This site on the translation elongation factor SelB winged helix type 3 domain-containing protein from Gemmatimonadota mixes exposed leucines and tyrosines with several acidic side chains. A binder has to cover the nonpolar patches while accommodating the charges beside them. All structures and binding effects described here come from computer modelling, not from experiment.

Target sequence: MALQTIDVCAVLRSAVNQNYGNLVTRDTGMAVRHQIERELMANREGGVTSLDFSSIGLMDYSCADEVVAKLLVLLQNDDIARGGYVVFRGIGEDHLELVESVLKHHDLALVCLCEDGIPRLIGRVSEAERRAWEMVRARGKACPADLADEFGFGEDFVAEVLDGLSRRRLVRRGEDTFLALDPSETLQ

Starting minibinder: MSRYERILRRLKRFAKENPDKKEPIEDLVADVQRAIDNGDDEDNPAAFDHFDRAVSQYLRALR

Computed backbone of the complex, before any changes:
Amino acid sequence: MALQTIDVCAVLRSAVNQNYGNLVTRDTGMAVRHQIERELMANREGGVTSLDFSSIGLMDYSCADEVVAKLLVLLQNDDIARGGYVVFRGIGEDHLELVESVLKHHDLALVCLCEDGIPRLIGRVSEAERRAWEMVRARGKACPADLADEFGFGEDFVAEVLDGLSRRRLVRRGEDTFLALDPSETLQ
Amino acid sequence: MSRYERILRRLKRFAKENPDKKEPIEDLVADVQRAIDNGDDEDNPAAFDHFDRAVSQYLRALR
């Protein structure tokens, strides 16, 4: 599958005719989210899209709630999003606290590419979820049996954790395996 | 006076004191005014602290 990147600042400027890349107000966030949704639905099914925030200046809570939280909720809905995945990049330290607050308020998590290129899990995750996610990321793919011994729990529990991560769209579901969600290496 | 109104006042003062930075600040003033008009400042009290810090960092970067 080909990697696609959406420049969020370009979407912002197009949607609201703004010269400076600030994500402020709920109205602005809604307009940007709707355009991102249109782009995700137009040409992709089952693929990974990178949302690039690196050129965004300010971001307030209401705008982040629309662009990040409500987008993620949409993507978890089988009726609308049909196997699409997103990862985030360019969320700097100045925005991370806000984004994490939005995610935790909604009981959400996302995969973020940090400046070092290593995917990280941001938001509301349990210790078991974080550990299972890291194991899948490190291996590229895994089934519950592969992880049970290292995880220290029964295979059924590991399968339940991995199923949960898949429903949250933090890993991809294969036939009998779960696959890492890494935009730099997951053009599959 | 709401926290967004205090931010708005601070932005206007910054633009007066830094006229070479007026253009980027005027867009932000309009956005903050619209947020006030829409009632966005009522969404989450902790979020205002984050936004206030972000505005301070943004203004420092412009200088």
């Amino acid at each position: 599958m080909a990697l696609q990147t959406i420049d969020v600042c370009a979407v912002l400027r197009s949607a609201v005719n703004q010269n400076y890349g600030n994500l402020v107000t709920r109205d602005t966030g809604m307009a940007v989210r709707h355009q991102i949704e249109r782009e995700l639905m137009a040409n992709r099914e089952g693929g990974v899209t990178s949302l690039d925030f690196s050129s965004i200046g300010l971001m307030d809570y209401s705008c982040a709630d629309e662009v990040v939280a409500k987008l993620l909720v949409l993507l978890q809905n089988d009726d609308i999003a049909r196997g699409g995945y997103v990862v985030f990049r360019g969320i700097g330290e100045d925005h991370l606290e806000l984004v994490e607050s939005v995610l935790k308020h909604h009981d959400l998590a996302l995969v973020c590419l940090c400046e070092d290129g290593i995917p990280r899990l941001i938001g509301r995750v349990s210790e078991a979820e974080r550990r299972a996610w890291e194991m899948v990321r490190a291996r590229g793919k895994a089934c519950p049996a592969d992880l049970a011994d290292e995880f220290g729990f029964g295979e059924d529990f590991v399968a339940e954790v991995l199923d949960g991560l898949s429903r949250r769209r933090l890993v991809r579901r294969g036939e009998d395996t779960f696959l890492a969600l890494d935009p730099s290496e997951t053009l599959q | 006076m709401s926290r967004y109104e205090r931010i708005l006042r601070r932005l206007k003062r910054f633009a007066k004191e830094n006229p070479d930075k007026k253009e980027p600040i005027e867009d932000l003033v309009a956005d903050v005014q619209r947020a006030i008009d829409n009632g966005d400042d009522e969404d989450n009290p902790a979020a205002f602290d984050h936004f206030d810090r972000a505005v301070s960092q943004y203004l420092r970067a412009l200088r």

At the start, the binder's second helix lies along target Tyr20, Val24 and Thr25, and the loop after it meets Arg26, Tyr61 and Ser62. Its third helix reaches target Glu97 and Leu98, and both helices close around target Leu58.

## Trial 1: Ala35Asn and Tyr58Gln

With Ala35Asn and Tyr58Gln, predicted affinity decreases. In the binder's second helix, Ala35 only grazes target Thr25, whereas Asn35 hydrogen bonds to target Asp60. In the third helix, Gln58 trades the tyrosine's packing on target Leu58 for a hydrogen bond to Asn22. Binder Phe51 also loses target Val24 and Met59. The new polar contacts may not repay the lost nonpolar packing.

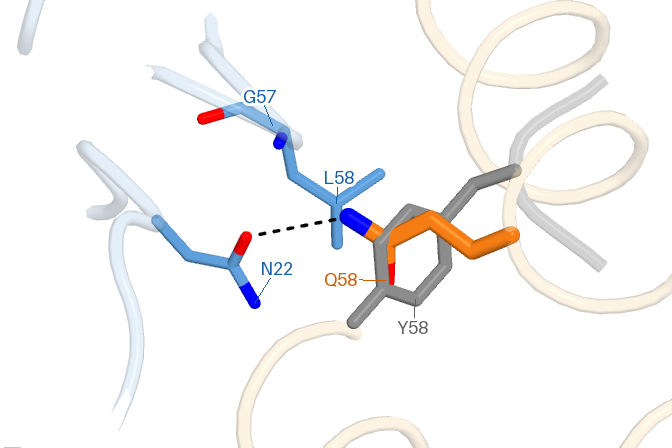
Binder Tyr58Gln near target Asn22, Gly57 and Leu58, with the old side chain gray, the new one orange and target residues blue. The close-ups each come from a single predicted structure, whose polar contacts are dashed; the text counts only contacts that most of the models share.

## Trial 2: Glu23Asp and Asp40Gly

Glu23Asp with Asp40Gly lowers predicted affinity, and the model cannot place the variant reliably. Binder Glu23, in the second helix, only brushes target Tyr20. Loop residue Asp40 hydrogen bonds to the backbone of target Arg26 and rests on Ser62. Glycine removes that side chain and could loosen the loop.

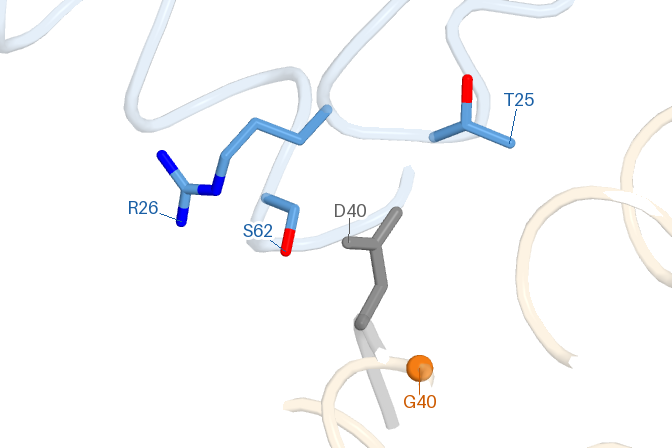
Binder Asp40Gly near target Thr25, Arg26 and Ser62.

## Trial 3: Asn44Asp and Ala54Phe

Predicted affinity decreases sharply with Asn44Asp and Ala54Phe, leaving no dependable pose. Asn44 rests on target Tyr61 in the starting design, and aspartate adds charge to an already acidic binder loop. Ala54, in the third helix, sits at the edge of target Leu58, where a phenyl ring may not fit.

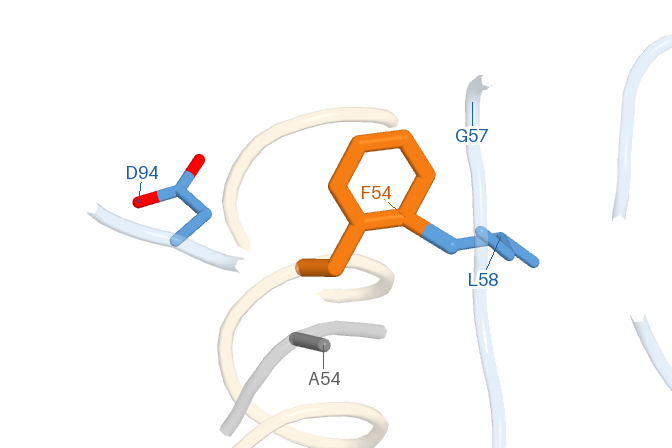
Binder Ala54Phe near target Gly57, Leu58 and Asp94.

## Trial 4: Asp43Tyr and His50Lys

Asp43Tyr and His50Lys together decrease predicted affinity. Neither residue at binder loop position 43 holds a lasting contact. In the third helix, His50 packs against target Glu97 and Leu98, while Lys50 forms a salt bridge to Glu97 and leaves Leu98. Binder Arg53 loses its own bridge to Glu97, so the lysine seems to replace an existing charge pair at the cost of packing.

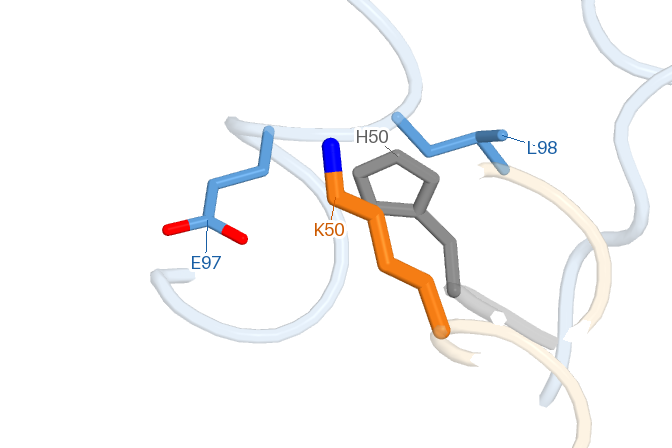
Binder His50Lys near target Glu97 and Leu98.

## Trial 5: Leu28Phe and Tyr58Asn

Combining Leu28Phe with Tyr58Asn brings a large decrease in predicted affinity. Both original binder residues pack on target Leu58, from the second and third helices respectively. One becomes bulkier and the other short and polar, which may spoil the fit, although no trustworthy pose is available to check this.

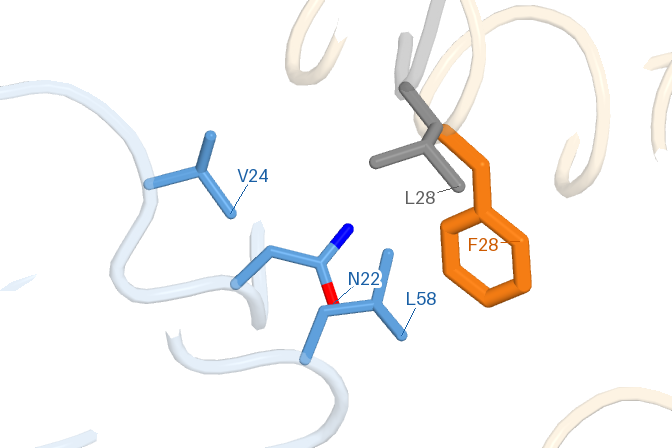
Binder Leu28Phe near target Asn22, Val24 and Leu58.

## Trial 6: Asp31Trp and Tyr58Asn

For Asp31Trp with Tyr58Asn, predicted affinity falls steeply and the binder's placement is uncertain. Asp31, in the second helix, lies against target Val24, where tryptophan could be too large. Tyr58Asn again removes a ring from target Leu58, so the loss cannot be assigned to the tryptophan alone.

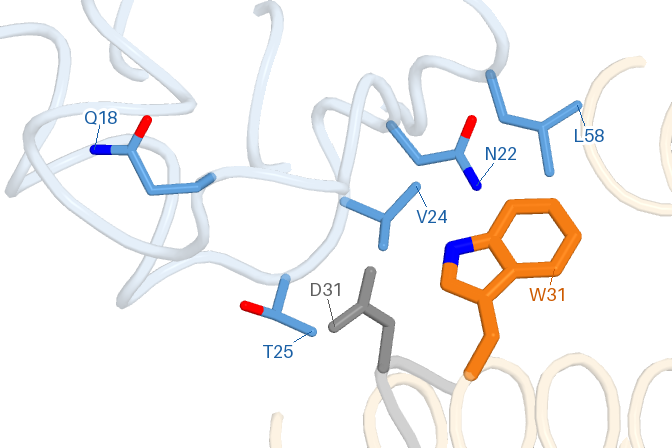
Binder Asp31Trp near target Gln18, Asn22, Val24, Thr25 and Leu58.

## Trial 7: Asp27His and His50Phe

With Asp27His and His50Phe, predicted affinity increases greatly. In the binder's second helix, His27 keeps the aspartate's packing on target Tyr20 and adds a hydrogen bond to it. Phe50 retains target Glu97 and Leu98 and extends to Ser101. A nonpolar ring plausibly covers the leucine better than histidine does, but the two edits share the credit. Both are carried forward into the best design so far.

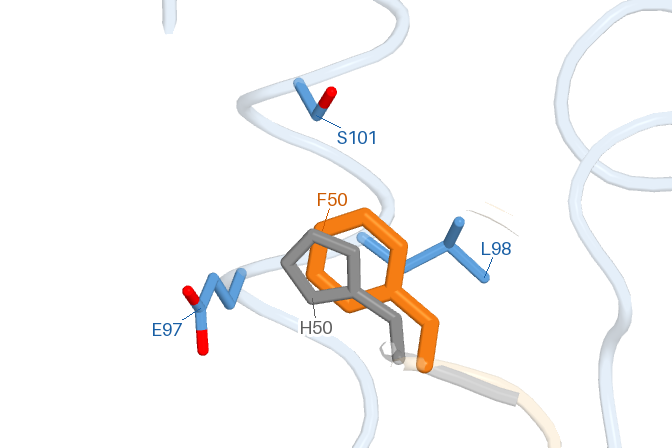
Binder His50Phe near target Glu97, Leu98 and Ser101.

## Trial 8: Asp43Glu and Ala54Leu

Adding Asp43Glu and Ala54Leu decreases predicted affinity relative to the trial 7 design. Unlike the aspartate, binder Glu43 reaches the target, forming a salt bridge with Arg26 and a hydrogen bond to Ser62. Leu54 presses on target Asp94 and His95, a polar spot that may suit it poorly. Binder Asp41 meanwhile loses its hydrogen bonds to target Ser62.

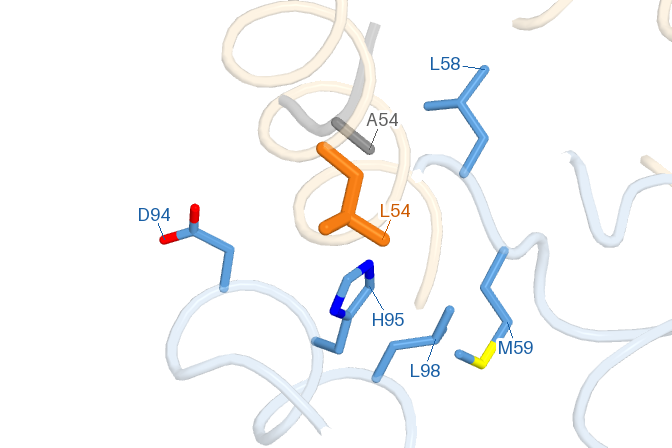
Binder Ala54Leu near target Leu58, Met59, Asp94, His95 and Leu98.

## Trial 9: Ala54Lys and Gln57Asn

Ala54Lys and Gln57Asn, both in the binder's third helix, cause a large drop in predicted affinity. Lys54 packs on target Asp94 and His95 and forms a salt bridge with Asp94, while Asn57 gives up the glutamine's faint contact with Asp94. These contacts do not explain so large a loss.

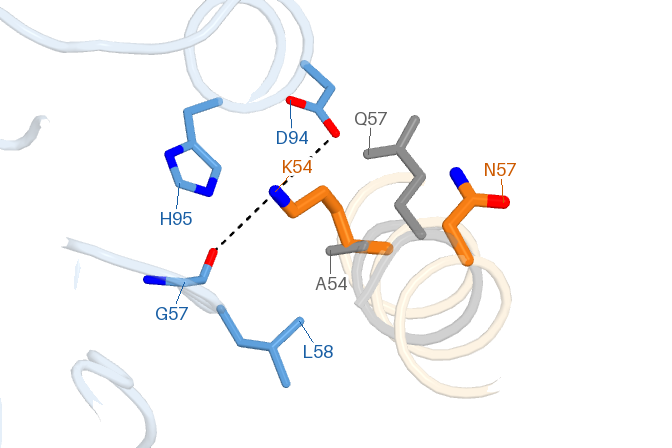
Binder Ala54Lys and Gln57Asn near target Gly57, Leu58, Asp94 and His95.

## Trial 10: Phe50Trp and Ala54Ser

Predicted affinity is much lower with Phe50Trp and Ala54Ser. Binder Trp50 keeps target Glu97 but loses Leu98 and Ser101, suggesting that the larger ring cannot settle where phenylalanine does. Ser54 only skims target Leu58, Asp94 and His95. Since even this small replacement accompanies a loss, bulk alone may not account for the results at position 54.

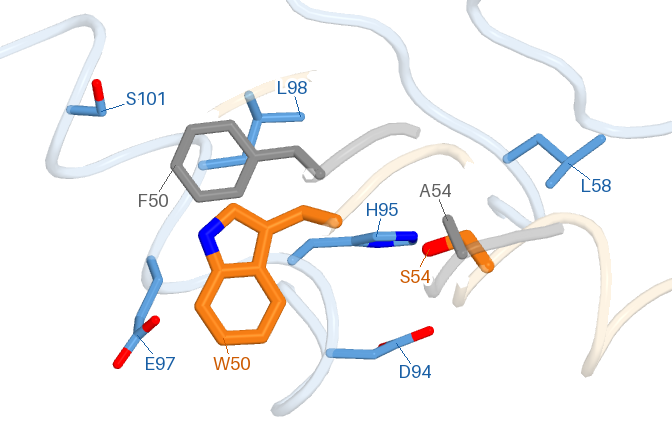
Binder Phe50Trp and Ala54Ser near target Leu58, Asp94, His95, Glu97, Leu98 and Ser101.

## Trial 11: Asp40Asn and Tyr58Leu

Asp40Asn with Tyr58Leu decreases predicted affinity markedly, and no reliable pose emerges. Binder Asp40 hydrogen bonds to the backbone of target Arg26, and a neutral amide may be a weaker acceptor there. Leucine keeps binder position 58 nonpolar but may not cover target Leu58 as tyrosine does. Either edit could be responsible.

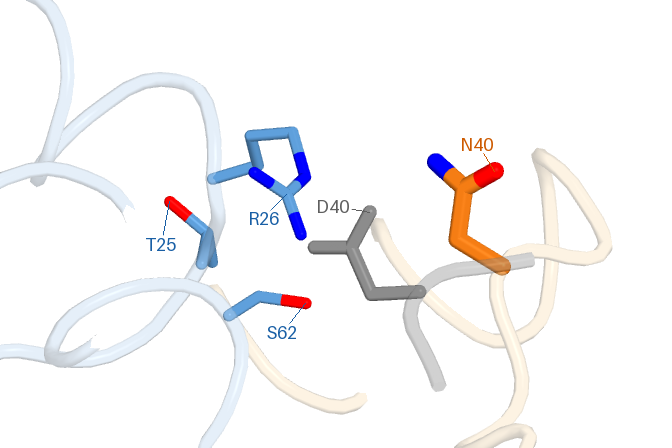
Binder Asp40Asn near target Thr25, Arg26 and Ser62, with the variant laid onto the earlier design's pose.

## Trial 12: Ala35Leu and Asp43Glu

Ala35Leu and Asp43Glu increase predicted affinity. Binder Leu35 packs against target Asp60, where alanine only grazed Thr25. Glu43 forms a salt bridge with target Arg26 and rests on Tyr61, despite lying near the like charge of Asp65. Binder Asp41 gains a backbone hydrogen bond to target Ser62. Glu43 also makes its bridge in trial 8, so the accompanying edit appears to matter. Both edits join the best design so far.

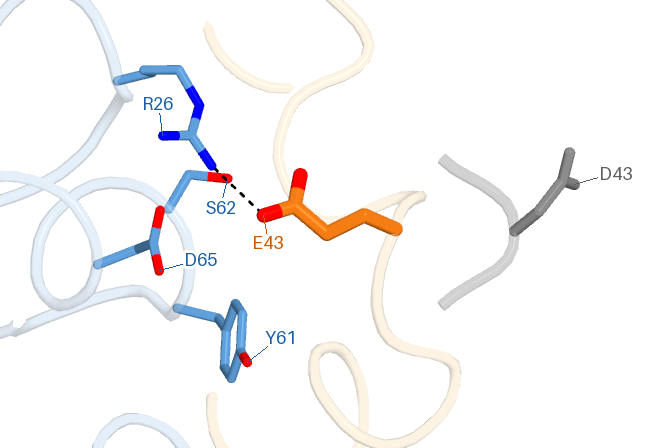
Binder Asp43Glu near target Arg26, Tyr61, Ser62 and Asp65, with the old binder laid onto the new pose.

## Trial 13: His27Tyr and Arg34Asn

Against the trial 12 design, His27Tyr and Arg34Asn decrease predicted affinity substantially. Binder Tyr27 stays on target Tyr20, exchanges Gln18 for Asn17 and hydrogen bonds to Asn19. Asn34 touches target Thr25, as arginine did. Binder Glu23 and Asp40 lose their hydrogen bonds to target Tyr20 and the Arg26 backbone, so the second helix may sit less well.

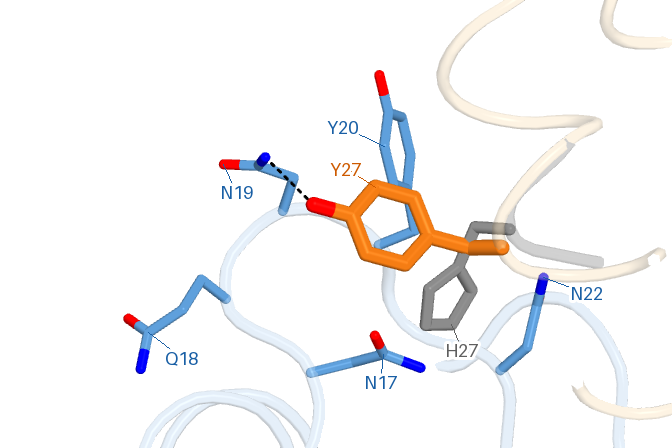
Binder His27Tyr near target Asn17, Gln18, Asn19, Tyr20 and Asn22.

## Trial 14: Asn38Asp and Asn44His

A large decrease in predicted affinity follows Asn38Asp and Asn44His. Binder Asn38, in the second helix, is just within reach of target Asp27, so aspartate puts two negative charges close together. His44 keeps target Tyr61 and adds a hydrogen bond to Ser101, but binder Leu35 leaves target Asp60. Repulsion and lost packing may outweigh the new bond.

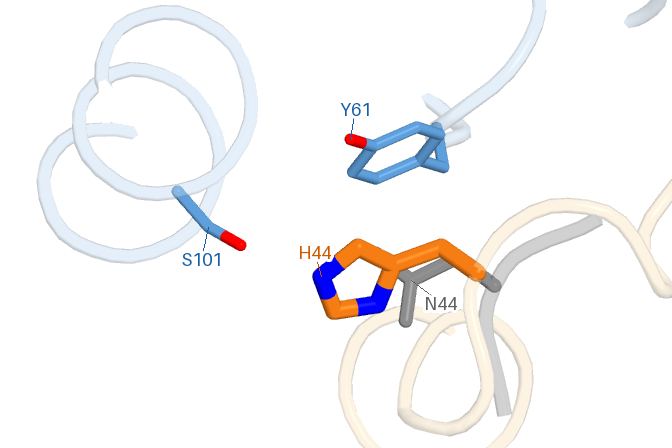
Binder Asn44His near target Tyr61 and Ser101.

## Trial 15: Asp40Glu and Glu42Asp

With the loop edits Asp40Glu and Glu42Asp, predicted affinity decreases. Binder Glu40 keeps the aspartate's contacts and adds packing on target Thr25 and a hydrogen bond to Ser62. Position 42 makes no lasting contact either way. Binder Asp41 no longer packs on target Asp60 and Tyr61, hinting that the edits disturb the loop's shape.

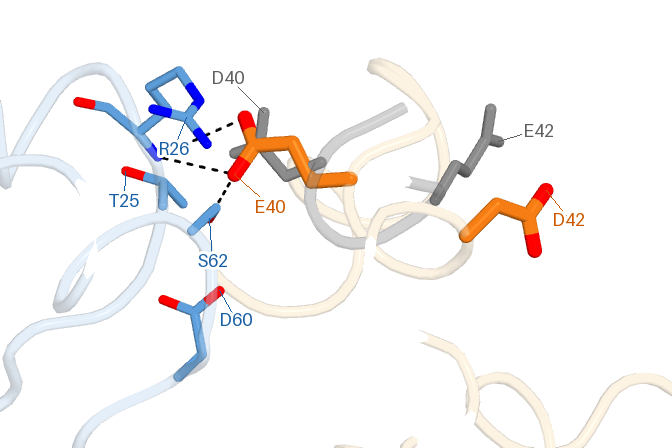
Binder Asp40Glu and Glu42Asp near target Thr25, Arg26, Asp60 and Ser62.

## What this target wants from a binder

The best design overall is that of trial 12, carrying Asp27His, Ala35Leu, Asp43Glu and His50Phe. Its modelled interface is confident, and its predicted affinity is far above that of the start.

Final sequence: MSRYERILRRLKRFAKENPDKKEPIEHLVADVQRLIDNGDDEENPAAFDFFDRAVSQYLRALR

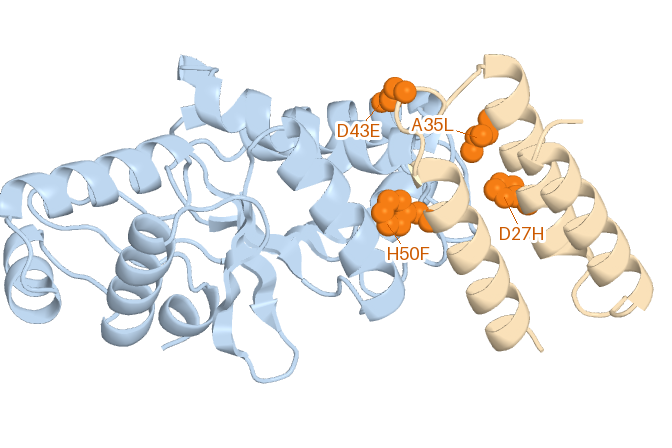
The final complex, with the target pale blue, the binder pale orange and side chains that differ from the start as orange spheres.

Because every trial pairs two edits, single-position preferences remain inferences. The predictions favor nonpolar cover for the target's leucines, with binder Leu28 and Tyr58 on Leu58, and Phe50 on Leu98. Binder Phe51 and Leu35 add packing around target Val24 and Asp60, and His27 offers a compact polar ring to target Tyr20.

Among polar contacts, the predictions favor binder Asp40 at the target's Arg26 backbone, Asp41 at Ser62, Glu43 reaching the Arg26 side chain and Arg53 paired with Glu97. They disfavor replacing binder Tyr58, Asp40 or Ala54, putting lysine or tryptophan at position 50, and placing an acid beside target Asp27. An extra hydrogen bond or salt bridge is not enough to raise predicted affinity, especially when existing contacts are lost in exchange.